# Nanobody substitutions against a DUF1905 domain

The nanobody covered a patch of strands and loops on a DUF1905 domain-containing protein from Alphaproteobacteria, a surface of aromatic and aliphatic side chains, lysines and exposed backbone. All structures and changes in binding were computed, and none was measured.

Target: MAEGFTFTARILRKEAFLPRYVVVKPEFVLGRTGSFAALVSLNGSAPFARTVHPWGKGSEAFFFNLTEPQCRKAGVDTGSVCEVRVEPLDR

Starting nanobody: QVQLQESGGGLVQAGGSLRLSCAVSGITFDDVVMYWYRQAPGKQRELVAIIYSAGLTDYADSAKGRFTISRDNTKNTVYLQMDNLKPEDTAVYYCNAMNPYNLYWGQGTQVTVSS

In silico complex, binder last:
């Protein structure tokens, strides 16, 4: 069975000095309780490594941060709606 | 209500160390990602360090190798250990707490590094 997943998401940022990020909805991270390494691709661009984190102990949603170069290479920015592919590396 | 209280700033000579603290109340500490950022006079705010709820960390390039972020969940406190301080580190240091819905701010603590 394929372990990766794909979804559409908006790239978010709470403040200009904080990283951009993508929320990973609970249905994609069922059974996970901690951070995991993954390859991420945006809009079919070259994949890059990120750590996917839970928000907290009581939260079912996860997220990962994006760097400025990662956004630039994928042609995206805060507010872009994009196809996100996540391939967990811990399998 | 949510409160973030920074402390531990002060005047220090270059090469010295300081440990900043941020005490958090009014939210479940285990449910937030904690950040330190700083702002020097006339400069834009810049991120310094992140500590995730599970304890993993990320650092800005300017902080790597010199600063360490940590958290003590029994005291609802996040720390920034700053070593080998340089005059360029002079700034007001702020902590933040973030969950999926909200971002919370502290009042800041001044760090001044003299040559």
């Amino acid at each position: 069975m394929a372990e990766g997943f794909t979804f559409t998401a908006r790239i978010l940022r709470k403040e200009a000095f904080l990283p951009r990020y993508v929320v990973v909805k609970p249905e994609f991270v069922l059974g996970r309780t901690g951070s995991f390494a993954a390859l991420v691709s945006l809009n079919g661009s070259a994949p890059f490594a990120r750590t996917v984190h839970p928000w907290g102990k009581g939260s079912e949603a996860f997220f990962f941060n994006l760097t400025e170069p990662q956004c630039r290479k994928a042609g995206v920015d805060t507010g872009s709606v994009c196809e996100v592919r996540v391939e967990p590396l811990d399998r | 209500q949510v409160q973030l209280q920074e402390s531990g700033g002060g005047l220090v000579q270059a090469g010295g160390s300081l440990r900043l603290s941020c005490a958090v109340s009014g939210i479940t500490f285990d449910d937030v990602v904690m950040y330190w950022y700083r702002q020097a006079p006339g400069k834009q705010r810049e991120l310094v360090a992140i500590i995730y709820s599970a304890g993993l960390t990320d650092y800005a390039d300017s902080a790597k190798g010199r600063f360490t972020i940590s958290r003590d969940n029994t005291k609802n406190t996040v720390y920034l250990q700053m070593d080998n301080l340089k005059p360029e580190d002079t700034a007001v240091y702020y902590c933040n707490a973030m969950n999926p819905y909200n971002l919370y701010w502290g009042q800041g603590t001044q760090v001044t590094v003299s040559s």

Numbering ran sequentially along each chain, without an antibody scheme. Substitutions were always in the binder, and each mutant was compared with its parent, the best design up to then.

## D31S

With D31S installed, the nanobody was predicted to be a far inferior binder. In CDR1, D31 had hydrogen-bonded to the backbone of target K57 and G58. The mutant could not be placed reliably, so this particular parent may have depended on the aspartate's reach.

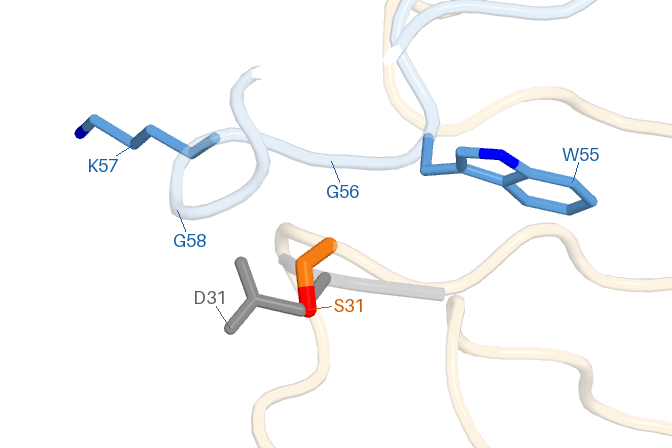
D31S overlaid on the parent's pose, with the old side chain gray, the new one orange and target W55, G56, K57 and G58 blue. Throughout, dashed lines are the polar contacts of just the one model drawn; the text counts only contacts that most of the models share.

## L103I

Following L103I, the complex showed severely impaired binding in the model. L103 of CDR3 had rested against target E15 and L18. No dependable pose emerged, perhaps because isoleucine, branching nearer the backbone, fitted that space poorly.

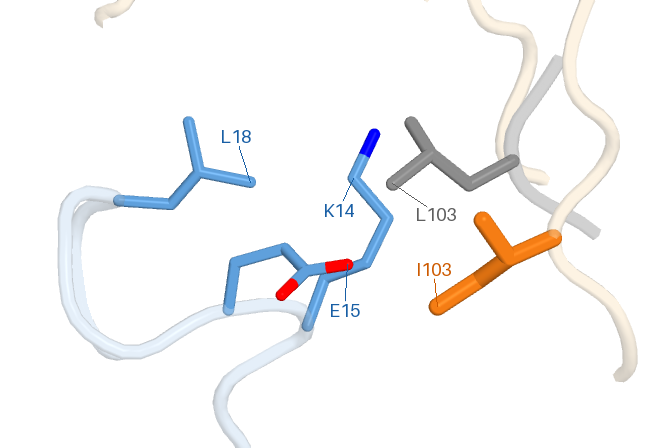
L103I beside target K14, E15 and L18.

## D30N+Y52N+N102T

For D30N+Y52N+N102T, predicted binding deteriorated sharply, and the pose became uncertain. D30 (CDR1) had held target K57, while N102 (CDR3) only grazed target K14. Y52 (CDR2) had lain against target H53 and F63 and hydrogen-bonded to N65. Losing that ring was a plausible cause, though an untested one.

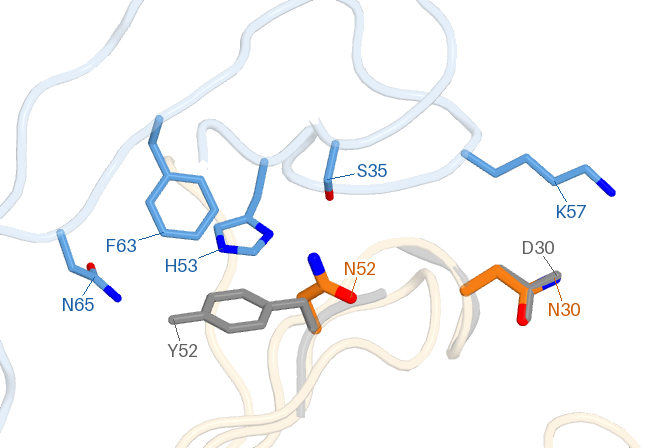
Y52N and D30N overlaid on the parent's pose near target H53, K57, F63 and N65.

## L56T+M98F+N99L

When L56T+M98F+N99L was applied, computed binding went down steeply. L56 (CDR2) had contacted target H53. In CDR3, M98 had lain against target K14 and W55, which N99 merely brushed. A rigid phenylalanine might not fit where flexible methionine did, but without a credible pose or separate substitutions the cause stayed open.

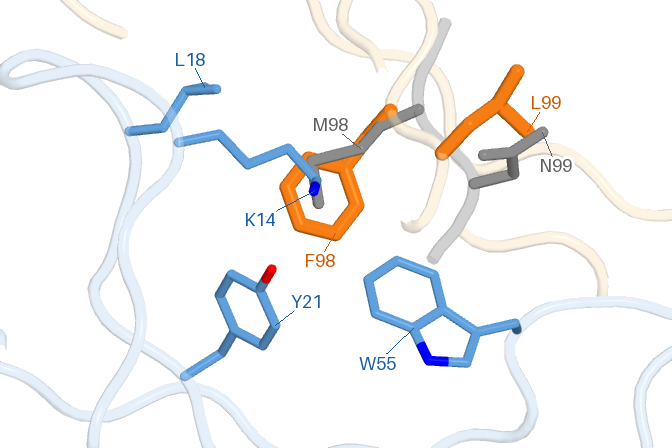
M98F and N99L overlaid on the parent's pose near target K14, L18, Y21 and W55.

## D30L+D31S+Y101Q

The predicted verdict on D30L+D31S+Y101Q was greatly improved binding, and this mutant became the parent. L30 kept the backbone hydrogen bond to target K57 but lost the packing against it. S31 now leaned on K57, giving up the aspartate's hydrogen bonds, and binder A54 gained contact with target P54. Position 101 in CDR3 still only skimmed target K14.

No substitution could be credited individually. Since D31S alone had been damaging, its effect evidently depended on its companions.

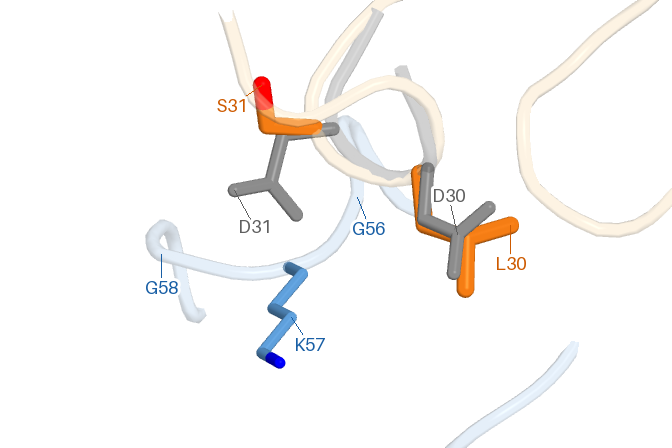
D31S and D30L beside target G56, K57 and G58.

## S31D+A54D+P100L

With S31D+A54D+P100L installed, the nanobody was an inferior binder in the model. Yet D31 recovered its hydrogen bonds, and D54 (CDR2) stayed against target P54 while bonding to the side chain and backbone of S35. L100 (CDR3) kept proline's contacts with target K14 and W55 and added V23. These gains did not explain the decline, though shedding water from new carboxylates may have been costly.

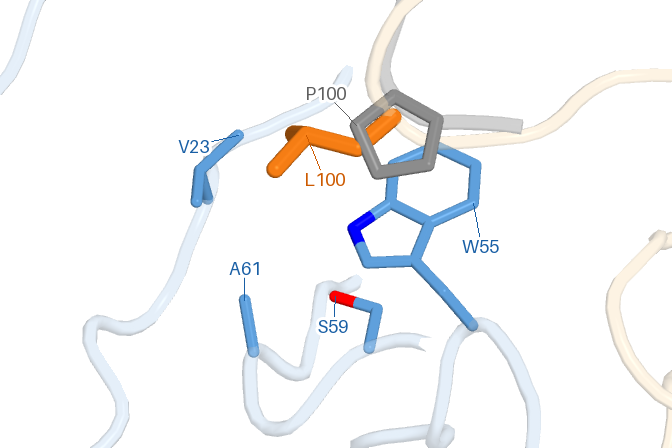
P100L beside target V23, W55, S59 and A61.

## S31D

Following S31D alone, predicted binding was heavily impaired. Aspartate again traded serine's packing on target K57 for hydrogen bonds to the K57 and G58 backbone. In this parent, those bonds apparently did not repay the cost of desolvating a charge. The milder loss in the preceding mutant suggested that A54D and P100L together had partly compensated.

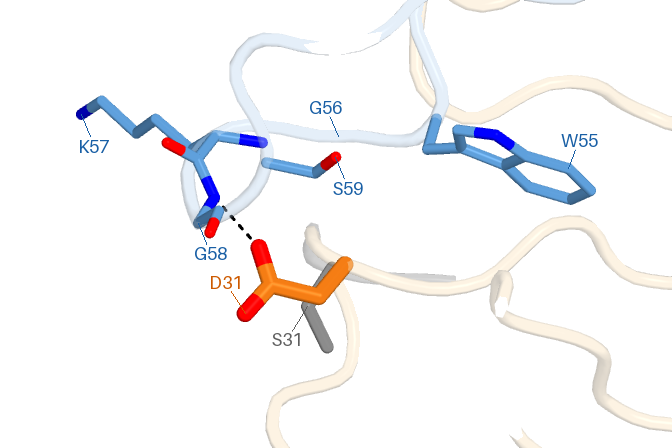
S31D beside target W55, G56, K57, G58 and S59.

## Y35H+Y52R+D58Y

For Y35H+Y52R+D58Y, modelled binding deteriorated badly, leaving no trustworthy pose. Y35 (CDR1) had covered target L18, Y52 had met target H53, F63 and N65, and D58 (CDR2) had hardly reached target R50. Replacing both tyrosines with more polar residues probably weakened the packing, although their separate effects were unknown.

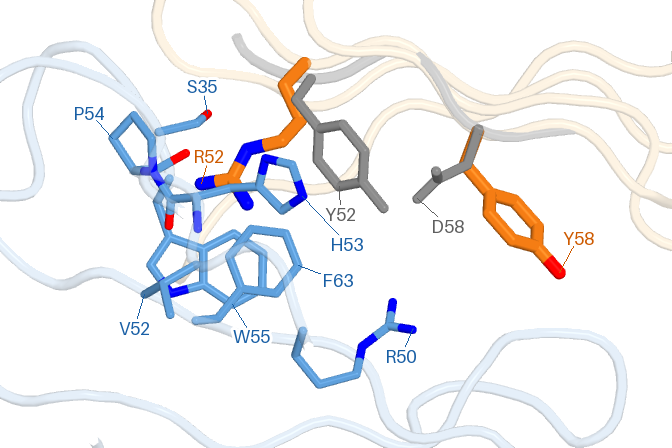
Y52R and D58Y overlaid on the parent's pose near target R50, H53, W55 and F63.

## P100I

When P100I was applied, predicted binding went up, and the substitution was carried forward. Isoleucine preserved the backbone hydrogen bond to target K14 and the contact with W55, and also reached V23. Binder N99 gained its own backbone bond to K14. The larger aliphatic side chain probably filled this hydrophobic patch better, and removing proline's ring may have let CDR3 settle.

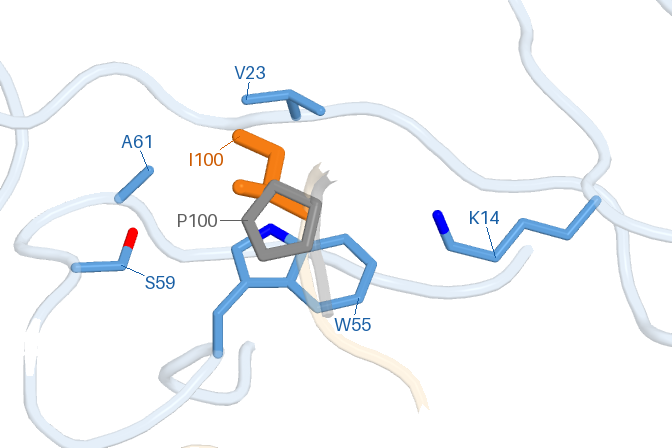
P100I beside target K14, V23, W55, S59 and A61.

## S31D

The computed verdict on S31D in the I100 parent was reduced binding. Aspartate once more swapped packing on target K57 for bonds to the K57 and G58 backbone. Framework W105 gained contact with target F17, but binder N99 lost its bond to K14. Serine was thus favored in both parents carrying L30 and Q101.

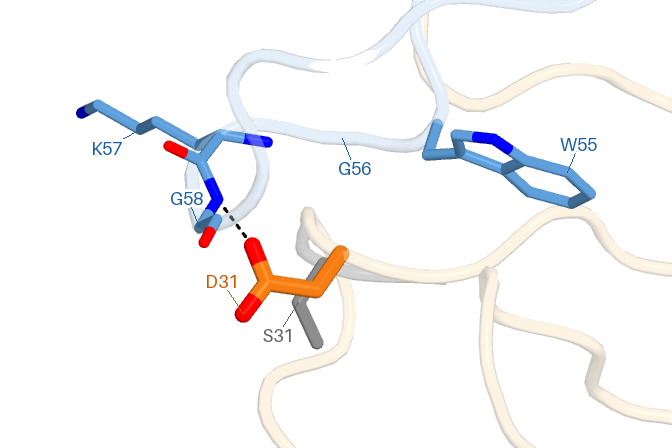
S31D beside target W55, G56, K57 and G58.

## L30W

With L30W installed, the nanobody was expected to be a weaker binder. Tryptophan kept the CDR1 backbone bond to target K57 and added packing against that lysine, while binder W105 touched target F17. The contacts offered no explanation for the loss.

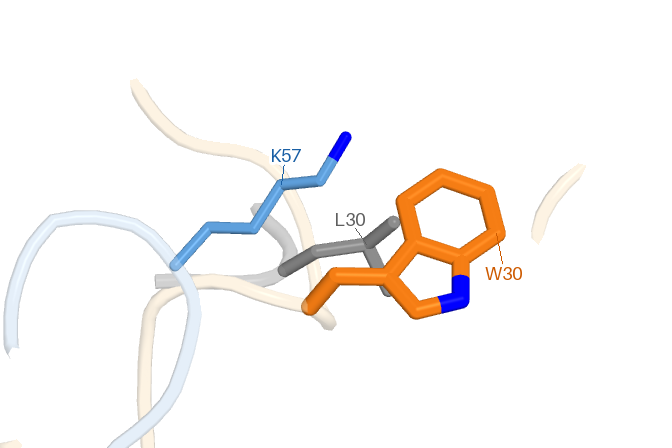
L30W beside target K57.

## V32F+Y52I+L103I

Following V32F+Y52I+L103I, the complex showed drastically impaired binding in the prediction and no reliable pose. V32 (CDR1) had only grazed target W55, and L103 had been resting on target K14 and E15. Isoleucine at 52 could supply neither tyrosine's ring nor its hydrogen bond to target N65. However, L103I had been damaging alone earlier and might have sufficed here.

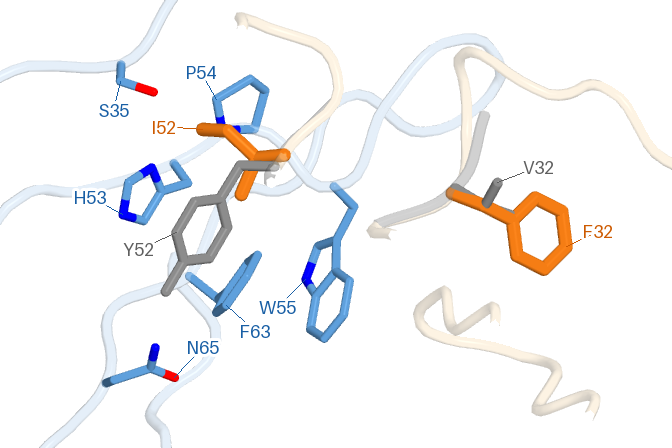
Y52I and V32F overlaid on the parent's pose near target H53, W55, F63 and N65.

## Q101I

For Q101I, predicted binding improved, and the mutant became the parent. Both glutamine and isoleucine made only glancing contact with target K14, so the contacts did not account for the gain. A β-branched residue may have steadied CDR3.

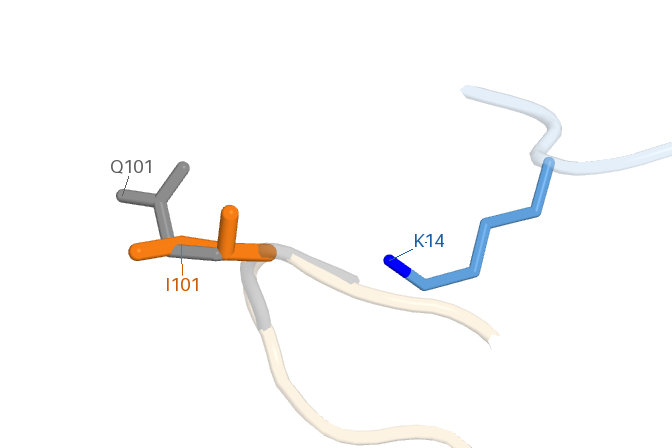
Q101I beside target K14.

## L56T

When L56T was applied alone, modelled binding went down. Leucine in CDR2 had nestled against target S35 and H53. Threonine replaced this with a hydrogen bond to H53, and framework L47 lost contact with target L18. Nonpolar coverage seemed to be worth more here than the polar bond.

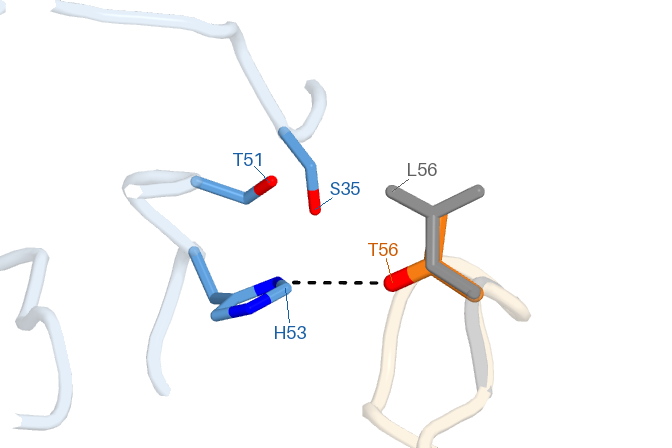
L56T beside target S35, T51 and H53.

## I50F

The predicted verdict on I50F was greatly reduced binding. I50 of CDR2 had scarcely touched target N65, and the mutant had no convincing pose. The bulkier ring may have crowded the interface or neighboring binder side chains.

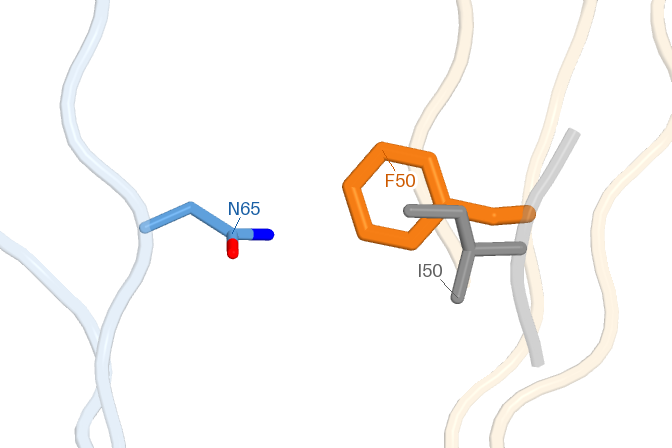
I50F overlaid on the parent's pose near target N65.

## V33I+Y52E+I100Y

With V33I+Y52E+I100Y installed, the nanobody was computed to be a much poorer binder, with no secure pose. V33 (CDR1) and Y52 had both contacted target F63, and I100 had covered target V23 and W55. A carboxylate beside F63, or extra bulk at 33 or 100, could each have been responsible.

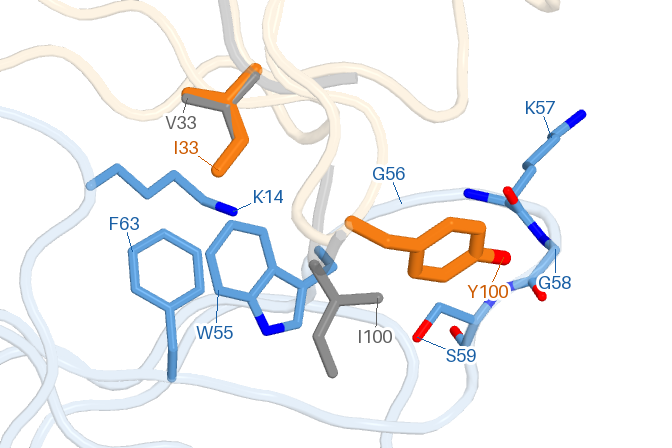
I100Y and V33I overlaid on the parent's pose near target K14, W55, K57 and F63.

## Y35V

Following Y35V, predicted binding was severely impaired, and no pose could be trusted. Y35 of CDR1 had spanned target F17 and L18. Valine is hydrophobic but probably too short to cover them.

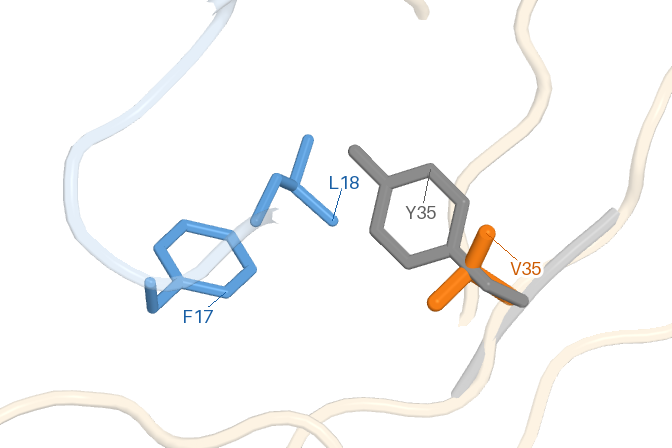
Y35V overlaid on the parent's pose near target F17 and L18.

## The resulting design

The best design carried D30L+D31S+P100I+Y101I relative to the start. It was predicted to bind far better, with a confidently modelled interface.

Final nanobody: QVQLQESGGGLVQAGGSLRLSCAVSGITFLSVVMYWYRQAPGKQRELVAIIYSAGLTDYADSAKGRFTISRDNTKNTVYLQMDNLKPEDTAVYYCNAMNIINLYWGQGTQVTVSS

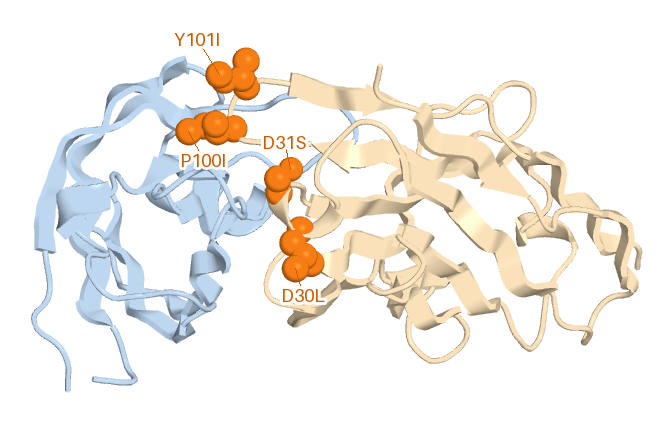
The whole final complex, with the target pale blue, the binder pale orange and side chains that differ from the start as orange spheres.

## What the predictions favored

The predictions favored nonpolar coverage held in register by backbone hydrogen bonds. Binder Y35, supported by framework Y37, R45 and L47, covered target F17, L18 and P19. Binder V33, Y52 and L56 covered target F63 and H53, with Y52 also bonding to N65. Every mutant lacking either tyrosine at 35 or 52 fared badly, although Y52 was never changed alone.

In CDR3, the model preferred isoleucine at 100, against target V23 and W55, isoleucine at 101 and leucine at 103. Hydrogen bonds ran from binder N99 and I100 to target K14, from binder S53 to the target P54 and W55 backbone, and from binder L30 to target K57. With L30 present, small, neutral S31 suited the K57 loop.

The predictions argued against aspartate at 31 in that setting, tryptophan at 30, valine at 35, phenylalanine at 50, threonine at 56 and isoleucine at 103. Extra hydrogen bonds or contacts alone did not guarantee better predicted binding.